The target is the bacterial ribosomal processing cysteine protease Prp.

Target sequence: MIRVNVFKDSDGNCRGIQLKGHAGYDDYGRDIICASVSALALNMANSVEQFTDDGFDGSVEEESGAFEFSFTGNISAESKLLMDSLILGLRNIAETYGEQYIKIRFEEV

Starting nanobody, numbered sequentially along the chain: QLQLVESGGGLVQAGGSMRLSCAASRNFGLYIMGWHRQAPGKQRELVAKIMDTGTDYADSVKGRFTISRDNTKNTVYLQMNSLKVEDTAVYYCAAVMVFGGRYYWGQGTQVTVSS

Structure prediction before any mutation:
Amino acid sequence: MIRVNVFKDSDGNCRGIQLKGHAGYDDYGRDIICASVSALALNMANSVEQFTDDGFDGSVEEESGAFEFSFTGNISAESKLLMDSLILGLRNIAETYGEQYIKIRFEEV
Amino acid sequence: QLQLVESGGGLVQAGGSMRLSCAASRNFGLYIMGWHRQAPGKQRELVAKIMDTGTDYADSVKGRFTISRDNTKNTVYLQMNSLKVEDTAVYYCAAVMVFGGRYYWGQGTQVTVSS
């Protein structure tokens, strides 16, 4: 199971996200759920870096499937849209395959 | 954008050691960090790279060079031991996001190895 934690600030903006674990849908390296989640998360991070001046911290661990991303300052409208797009994609995967593979939790920070 | 500044280059005798530093303007946990070098009249070549899962080295420097990082200082290092005249080059710090994209380069630091 992939565990997704989305961290909201007091204004309701998504300030950060954590991904941990593996879906267990298929063998490592052939798991379409893990591949899809990784592509969406990394593309969001790349898009923030390429298209905005917003500051962020983060890390990725390929073997554990861990991904962390957080904004370190102001969050532009563009970054908000990019994060909302990631969350939409993750929700769609969760709805298609079920909570045994991916589960999304929202937390206030 | 990510900015990289190299330091630590200079003149060193063959068989000697030198440590290069690369200061990044922010956290690089989502980046592959590396060192490249360019000798006079040659193309720029990868020397070493470091990411979360490990390190990789050019064959010509294996066992002599060590890449490392200090995430608390946003700094990457290249420890160069047993230096040879053929290691003479401008050394560049480089960064790219782990999923690819734009490369960021420092301005380079000269390393000159004399016999």

Every structure and outcome described here comes from a computational prediction, not a measurement.

## Design 1: G100→L

The binder edit G100→L, in CDR3, is predicted to be an affinity-reducing change. The backbone of G100 hydrogen-bonds to the target's N46, on a helix, whereas the leucine variant cannot be placed reliably on the target. The loop may need glycine's small size or flexibility here. The starting nanobody remains the reference, meaning the best design so far, on which each new design is built.

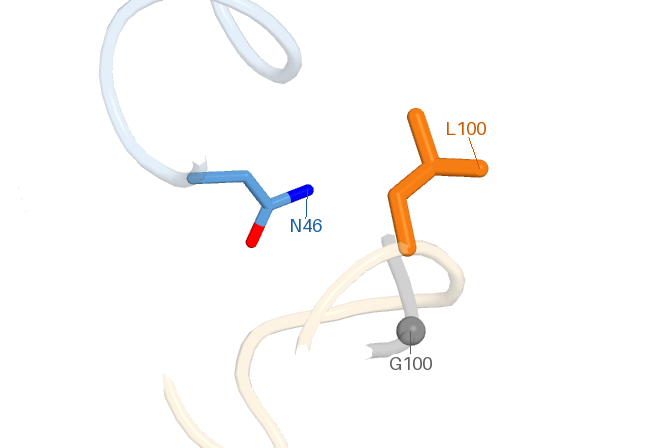
The binder's G100→L edit beside the target's N46, with the old side chain in gray, the new one in orange and the target in blue. Each close-up shows one of several predicted models, with close polar atoms joined by dashes; some don't hold up in repeat predictions, and the text doesn't count them.

## Design 2: R26→Y and Y104→D

Compared with the reference, R26→Y in CDR1 with Y104→D in CDR3 is predicted to reduce affinity. R26 rests against the target's F56, while Y104 touches and hydrogen-bonds to the target's E49. The variant has no dependable binding geometry. An aspartate near E49 could be repelled, but the two edits cannot be judged separately, and both are dropped.

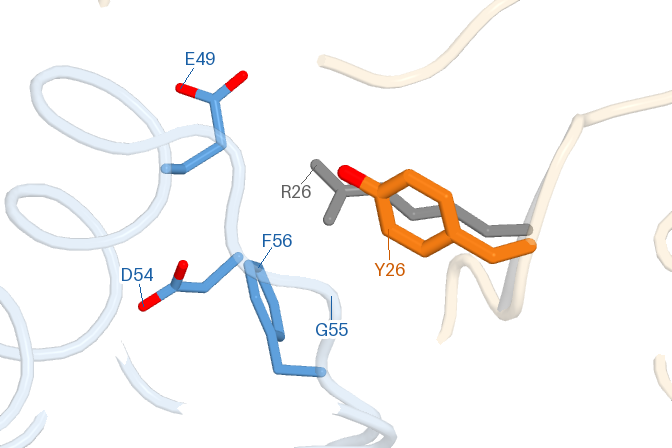
The binder's R26→Y edit with the target's E49, D54, G55 and F56.

## Design 3: G54→S

With G54→S in CDR2, the binder is expected to engage the target better than the reference does. Glycine makes no lasting contact, while serine hydrogen-bonds to the target's loop residue E62 through both backbone and side chain. A hydroxyl suits a carboxylate, which plausibly explains the gain.

The binder's M51 and D52 also come close to E62, while its T53 stops packing there and its L30 loses contact with the target's V60. This design becomes the reference.

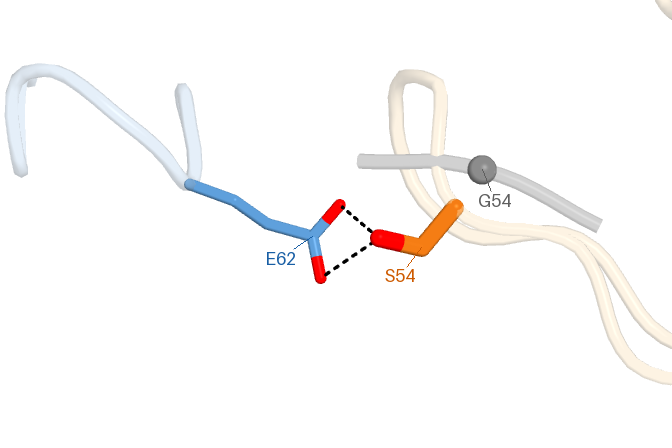
The binder's G54→S edit with the target's E62.

## Design 4: R26→K and G29→A

Computationally, the binder carrying R26→K and G29→A, both in CDR1, binds less favorably than the reference. Lysine only grazes the target's F56, where arginine packs. Alanine presses on the target's S59, where glycine merely skims the strand from G58 to V60, and the binder's N27 stops packing on the target's D57. Either the weaker F56 contact or crowding against the strand could be responsible. Neither edit is kept.

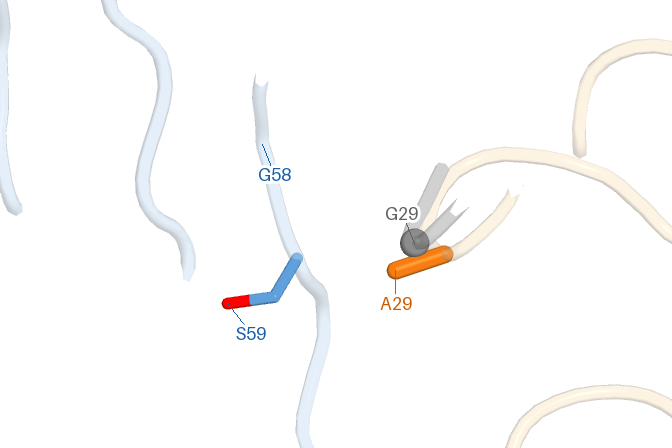
The binder's G29→A edit with the target's G58 and S59.

## Design 5: N27→T

N27→T, in CDR1, appears inconsequential for predicted binding. Asparagine lies against the target's D57 and hydrogen-bonds to the backbone of neighboring G58, whereas threonine hydrogen-bonds to D57. One small polar side chain seems to stand in for the other, and the reference keeps N27.

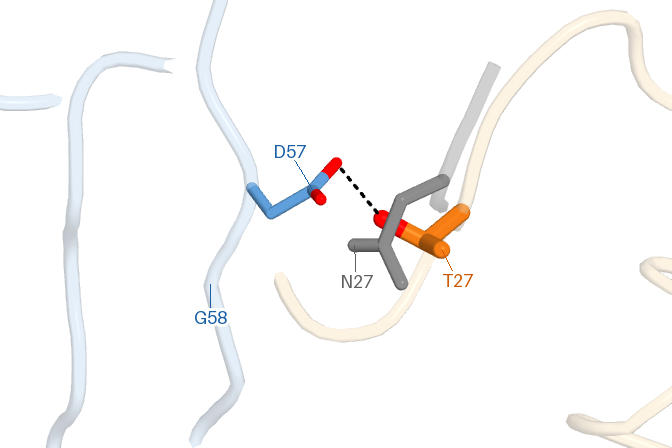
The binder's N27→T edit with the target's D57 and G58.

## Design 6: D52→S and F99→G

Combining D52→S in CDR2 with F99→G in CDR3 is predicted to be an affinity-enhancing change. D52 hydrogen-bonds to the backbone of the target's E62, but also puts a negative charge beside that glutamate. Serine keeps the backbone bond, removes the charge and forms further hydrogen bonds with E62. Meanwhile, F99 gives up its packing on the target's L42, and the glycine replacing it only brushes the target's N46.

Elsewhere, the target's E49 gains a salt bridge with the binder's R26 and packing from its Y31. Hydrogen bonds from the binder's G100 to the target's N46, and from its Y104 to E49, are lost. Relief of repulsion is an attractive explanation, though neither edit is tested alone. Both enter the new reference.

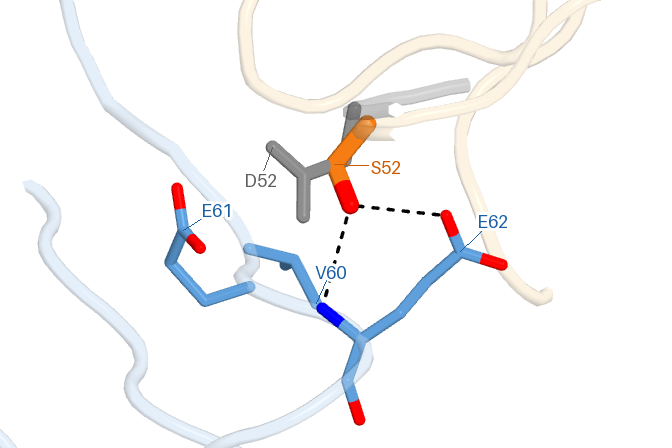
The binder's D52→S edit with the target's V60, E61 and E62.

## Design 7: L30→Q

Relative to the reference, L30→Q in CDR1 is predicted to lower affinity. Leucine sits on the target's strand residues F56, G58, S59 and F67. Glutamine reaches the backbone of the target's E68 with a hydrogen bond but loses F67. Around the target's E49, the binder's R26 salt bridge and Y31 packing give way to a Y104 hydrogen bond. A polar amide probably suits this phenylalanine-lined patch less well than a hydrocarbon does, and L30 stays.

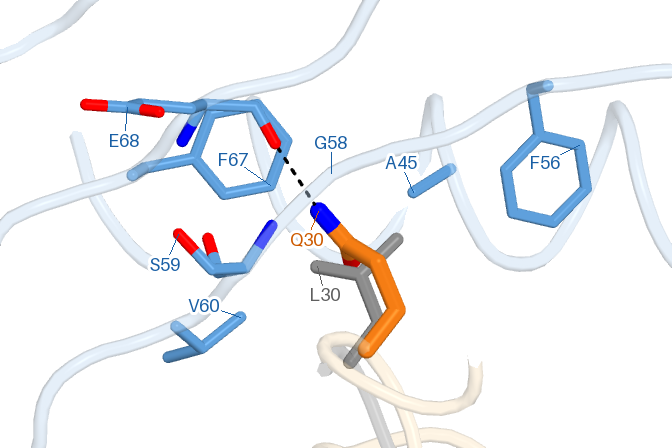
The binder's L30→Q edit with target residues including F56, G58, S59, F67 and E68.

## Design 8: L30→V and M97→S

With L30→V in CDR1 and M97→S in CDR3, modelled engagement of the target is far worse than for the reference. L30 covers the strand patch, and M97 spans the target's helix residues A45, N46 and E49 as well as its F56. The variant settles into no trustworthy arrangement, so its contacts are unknown. Shortening both side chains probably strips away central hydrophobic packing, though the share due to each is unclear. Both edits are discarded.

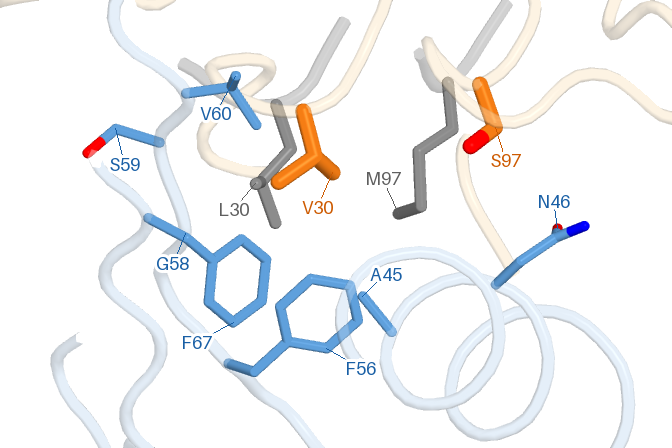
The binder's L30→V and M97→S edits with target residues including A45, N46, F56 and F67.

## Design 9: M97→Y

In the prediction, M97→Y appears detrimental to binding. Tyrosine packs against the target's L42 and N46 and hydrogen-bonds to their backbones, but gives up methionine's contacts with A45, E49 and F56. The binder's L30 also loses F56, and its Y31 and Y104 stop packing on E49, although Y104 gains a hydrogen bond to the target's Q50. The rigid ring seems to disturb a cluster that flexible methionine fits. The reference keeps M97.

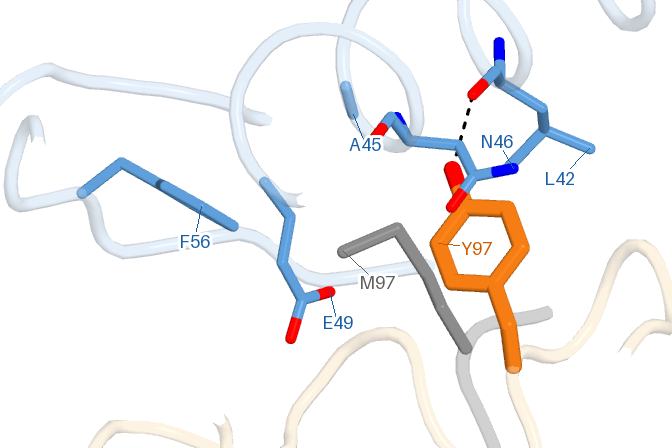
The binder's M97→Y edit with the target's L42, A45, N46, E49 and F56.

## Design 10: L30→I and G99→K

Computationally, the binder carrying L30→I and G99→K binds comparably to the reference. Isoleucine retains the target's G58 and F67 and adds a backbone-to-backbone hydrogen bond with G58, but no longer packs on F56 or S59. Lysine finds no stable partner, where glycine lightly touches the target's N46.

The binder's R26 loses the target's E49 and F56, while its Y104 gains a hydrogen bond to E49 and its V98 shifts from the target's L42 to N46. Gains and losses may cancel, and an aliphatic residue of leucine's size seems tolerable at position 30, at least in this pairing. Neither edit is adopted.

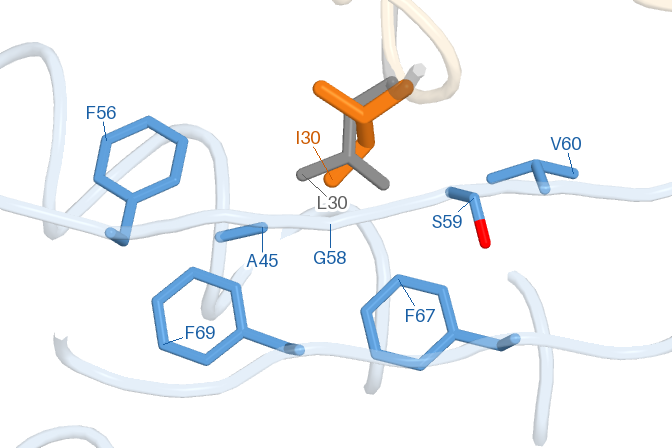
The binder's L30→I edit with target residues including F56, G58, S59 and F67.

## Design 11: L30→Y

L30→Y is predicted to be a strongly affinity-reducing change. Tyrosine keeps leucine's packing partners, adds the target's F69, and hydrogen-bonds to the backbones of E68 and F69. The binder's Q1 and Y104 gain hydrogen bonds too, so the added contacts alone would mislead.

The cost may lie in what is displaced. The binder's G29 loses its backbone bond with the target's V60, its S52 loses a hydrogen bond to the target's E62, and its Y31 stops packing on the target's E49. The larger ring plausibly pushes these neighbors out of position. L30 is retained.

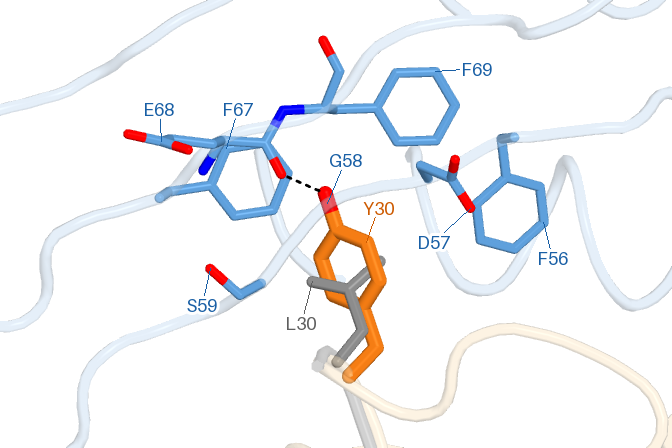
The binder's L30→Y edit with target residues including F56, F67, E68 and F69.

## Design 12: G101→D

Compared with the reference, G101→D in CDR3 is predicted to enhance affinity. Glycine scarcely reaches the target's N46, and aspartate has no persistent target contact, so direct contacts do not explain the result. The binder's L30 does gain packing on the target's F69, which may reflect a shift in how the loops sit. The edit is carried into the new reference.

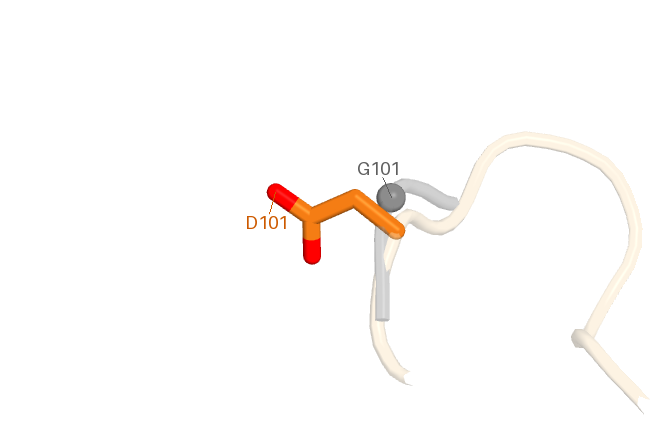
The binder's G101→D edit, with no target residue near enough to be drawn.

## Design 13: Y31→H

With Y31→H in CDR1, the target is predicted to be engaged about as well as by the reference. Tyrosine both leans on and hydrogen-bonds to the target's E49, while histidine keeps only the hydrogen bond. That suggests the polar contact may be enough here. The reference keeps Y31.

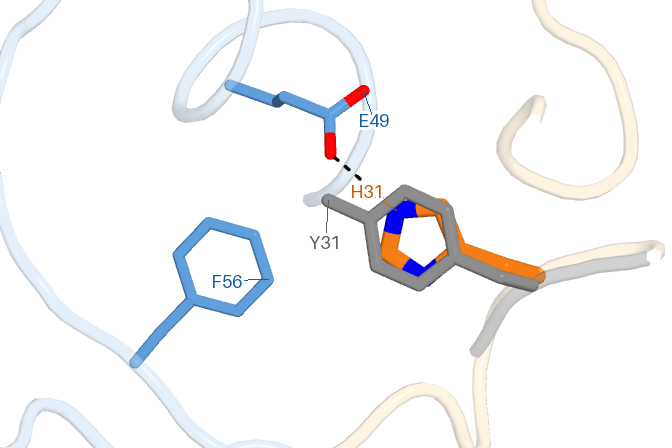
The binder's Y31→H edit with the target's E49 and F56.

## Design 14: N27→E

The computed binding of the N27→E variant is similar to that of the reference. Glutamate lies against the target's D57 as asparagine does, although it brings like charges together. The binder's Y104 gains a hydrogen bond to the target's E49, while its L30 loses the target's F69. Together with the threonine result, this suggests that position 27 is permissive. The edit is not kept.

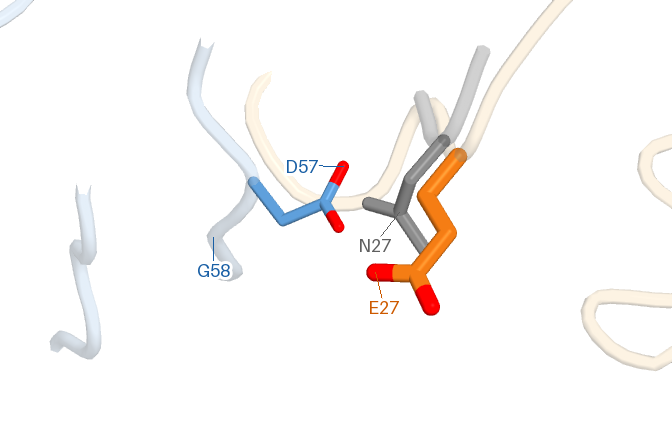
The binder's N27→E edit with the target's D57 and G58.

## Design 15: G29→Y

G29→Y appears harmful to modelled binding. Glycine's backbone hydrogen-bonds to that of the target's V60, and tyrosine trades this for packing on the adjacent S59. The binder's L30 loses the target's F67 and F69, and its S52 loses the target's E61. New hydrogen bonds from the binder's N27 and D101, to the target's D57 and Q50 respectively, apparently do not compensate.

A side chain at position 29 probably prevents close approach to the strand, which would also fit the earlier design containing alanine. G29 stays.

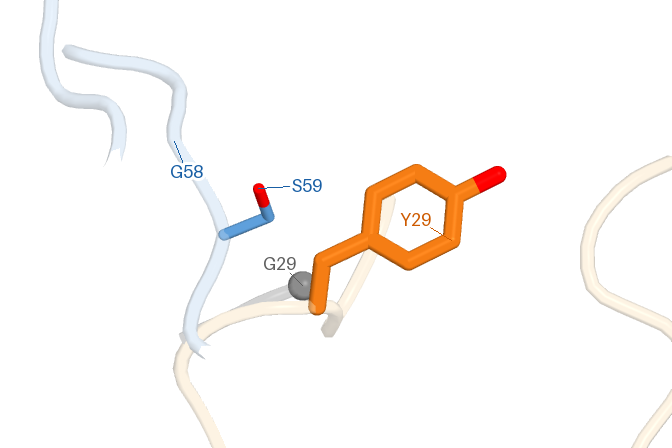
The binder's G29→Y edit with the target's G58 and S59.

## Design 16: R102→H

R102→H, in CDR3, is predicted to be an affinity-neutral change. Arginine makes only glancing contact with the target's E49 and Q50, while histidine settles against Q50. This contact seems to add little, and the reference is unchanged.

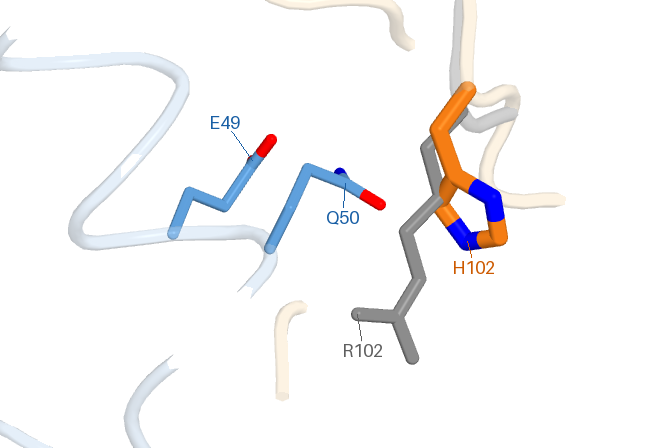
The binder's R102→H edit with the target's E49 and Q50.

## Design 17: T53→R

T53→R, in CDR2, is predicted to preserve the affinity of the reference. Threonine hydrogen-bonds to the target's E62 through backbone and side chain. Arginine keeps the backbone bond and forms salt bridges with the target's E61 and E63. These may only repay the lost hydroxyl bond and the cost of ordering and desolvating a long, charged side chain. T53 is retained.

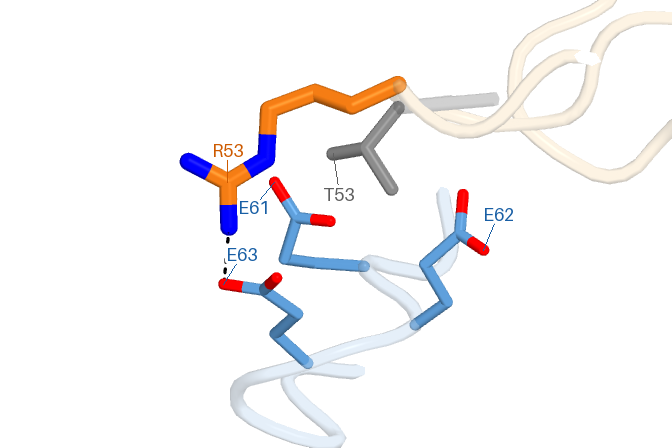
The binder's T53→R edit with the target's E61, E62 and E63.

## Design 18: T53→S

With T53→S in place, the binder is expected to engage the target as well as the reference does. Serine reproduces threonine's backbone and side-chain hydrogen bonds to the target's E62, so the methyl group seems dispensable. The reference again keeps T53.

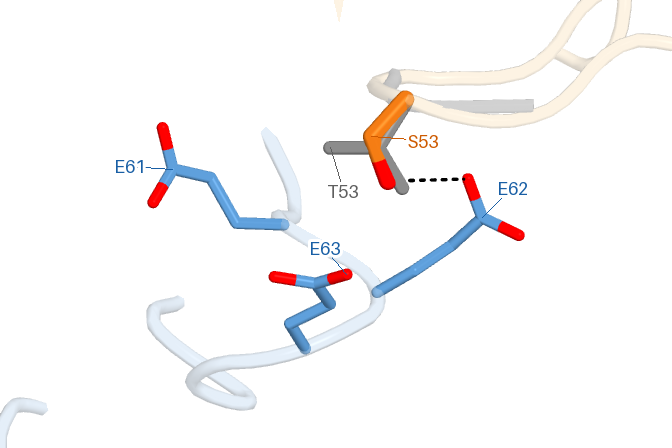
The binder's T53→S edit with the target's E61, E62 and E63.

## What the target asks of a binder

The best design overall is design 12, which carries D52→S, G54→S, F99→G and G101→D. Its predicted binding is far better than that of the starting nanobody, and its interface is modelled with moderate confidence.

Its sequence: QLQLVESGGGLVQAGGSMRLSCAASRNFGLYIMGWHRQAPGKQRELVAKIMSTSTDYADSVKGRFTISRDNTKNTVYLQMNSLKVEDTAVYYCAAVMVGGDRYYWGQGTQVTVSS

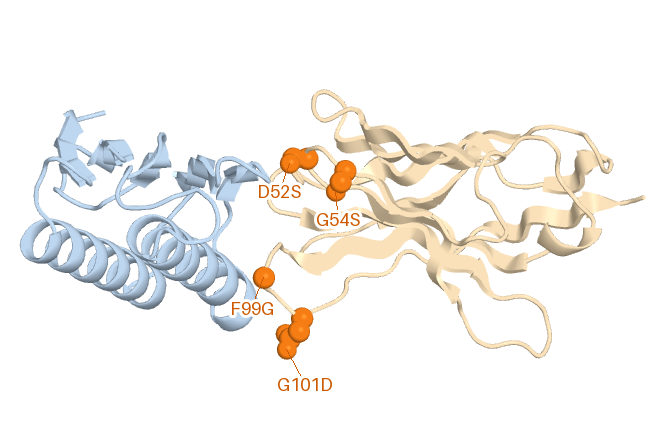
The whole final complex, with the target in pale blue, the binder in pale orange and the side chains that differ from the start as orange spheres.

The predictions favor a hydrophobic center of well-matched size. The binder's L30 covers the target's strands around F56, F67 and F69, and its M97 links F56 to the helix bearing A45, N46 and E49. Position 30 does best with leucine, or perhaps isoleucine, and position 97 with methionine. Glutamine at 30, tyrosine at either site and shortening both together are all disfavored, even where new hydrogen bonds form.

At the target's acidic loop around E62, the predictions favor small hydrogen-bond donors at binder positions 52 to 54. Serine at 54 helps on its own, serine in place of aspartate at 52 is supported only together with F99→G, and position 53 accepts threonine, serine or even arginine.

Glycine is favored at binder positions 29 and 100, where the backbone bonds to the target's V60 and N46 and bulky side chains are best avoided. The binder's R26 and Y104, beside the target's F56 and E49, are prudent to keep, although they are changed only in paired edits. Binder position 31 does equally well with tyrosine or histidine bonding to E49, positions 27 and 102 tolerate the substitutions tried, and aspartate is favored over glycine at 101 despite having no steady partner on the target.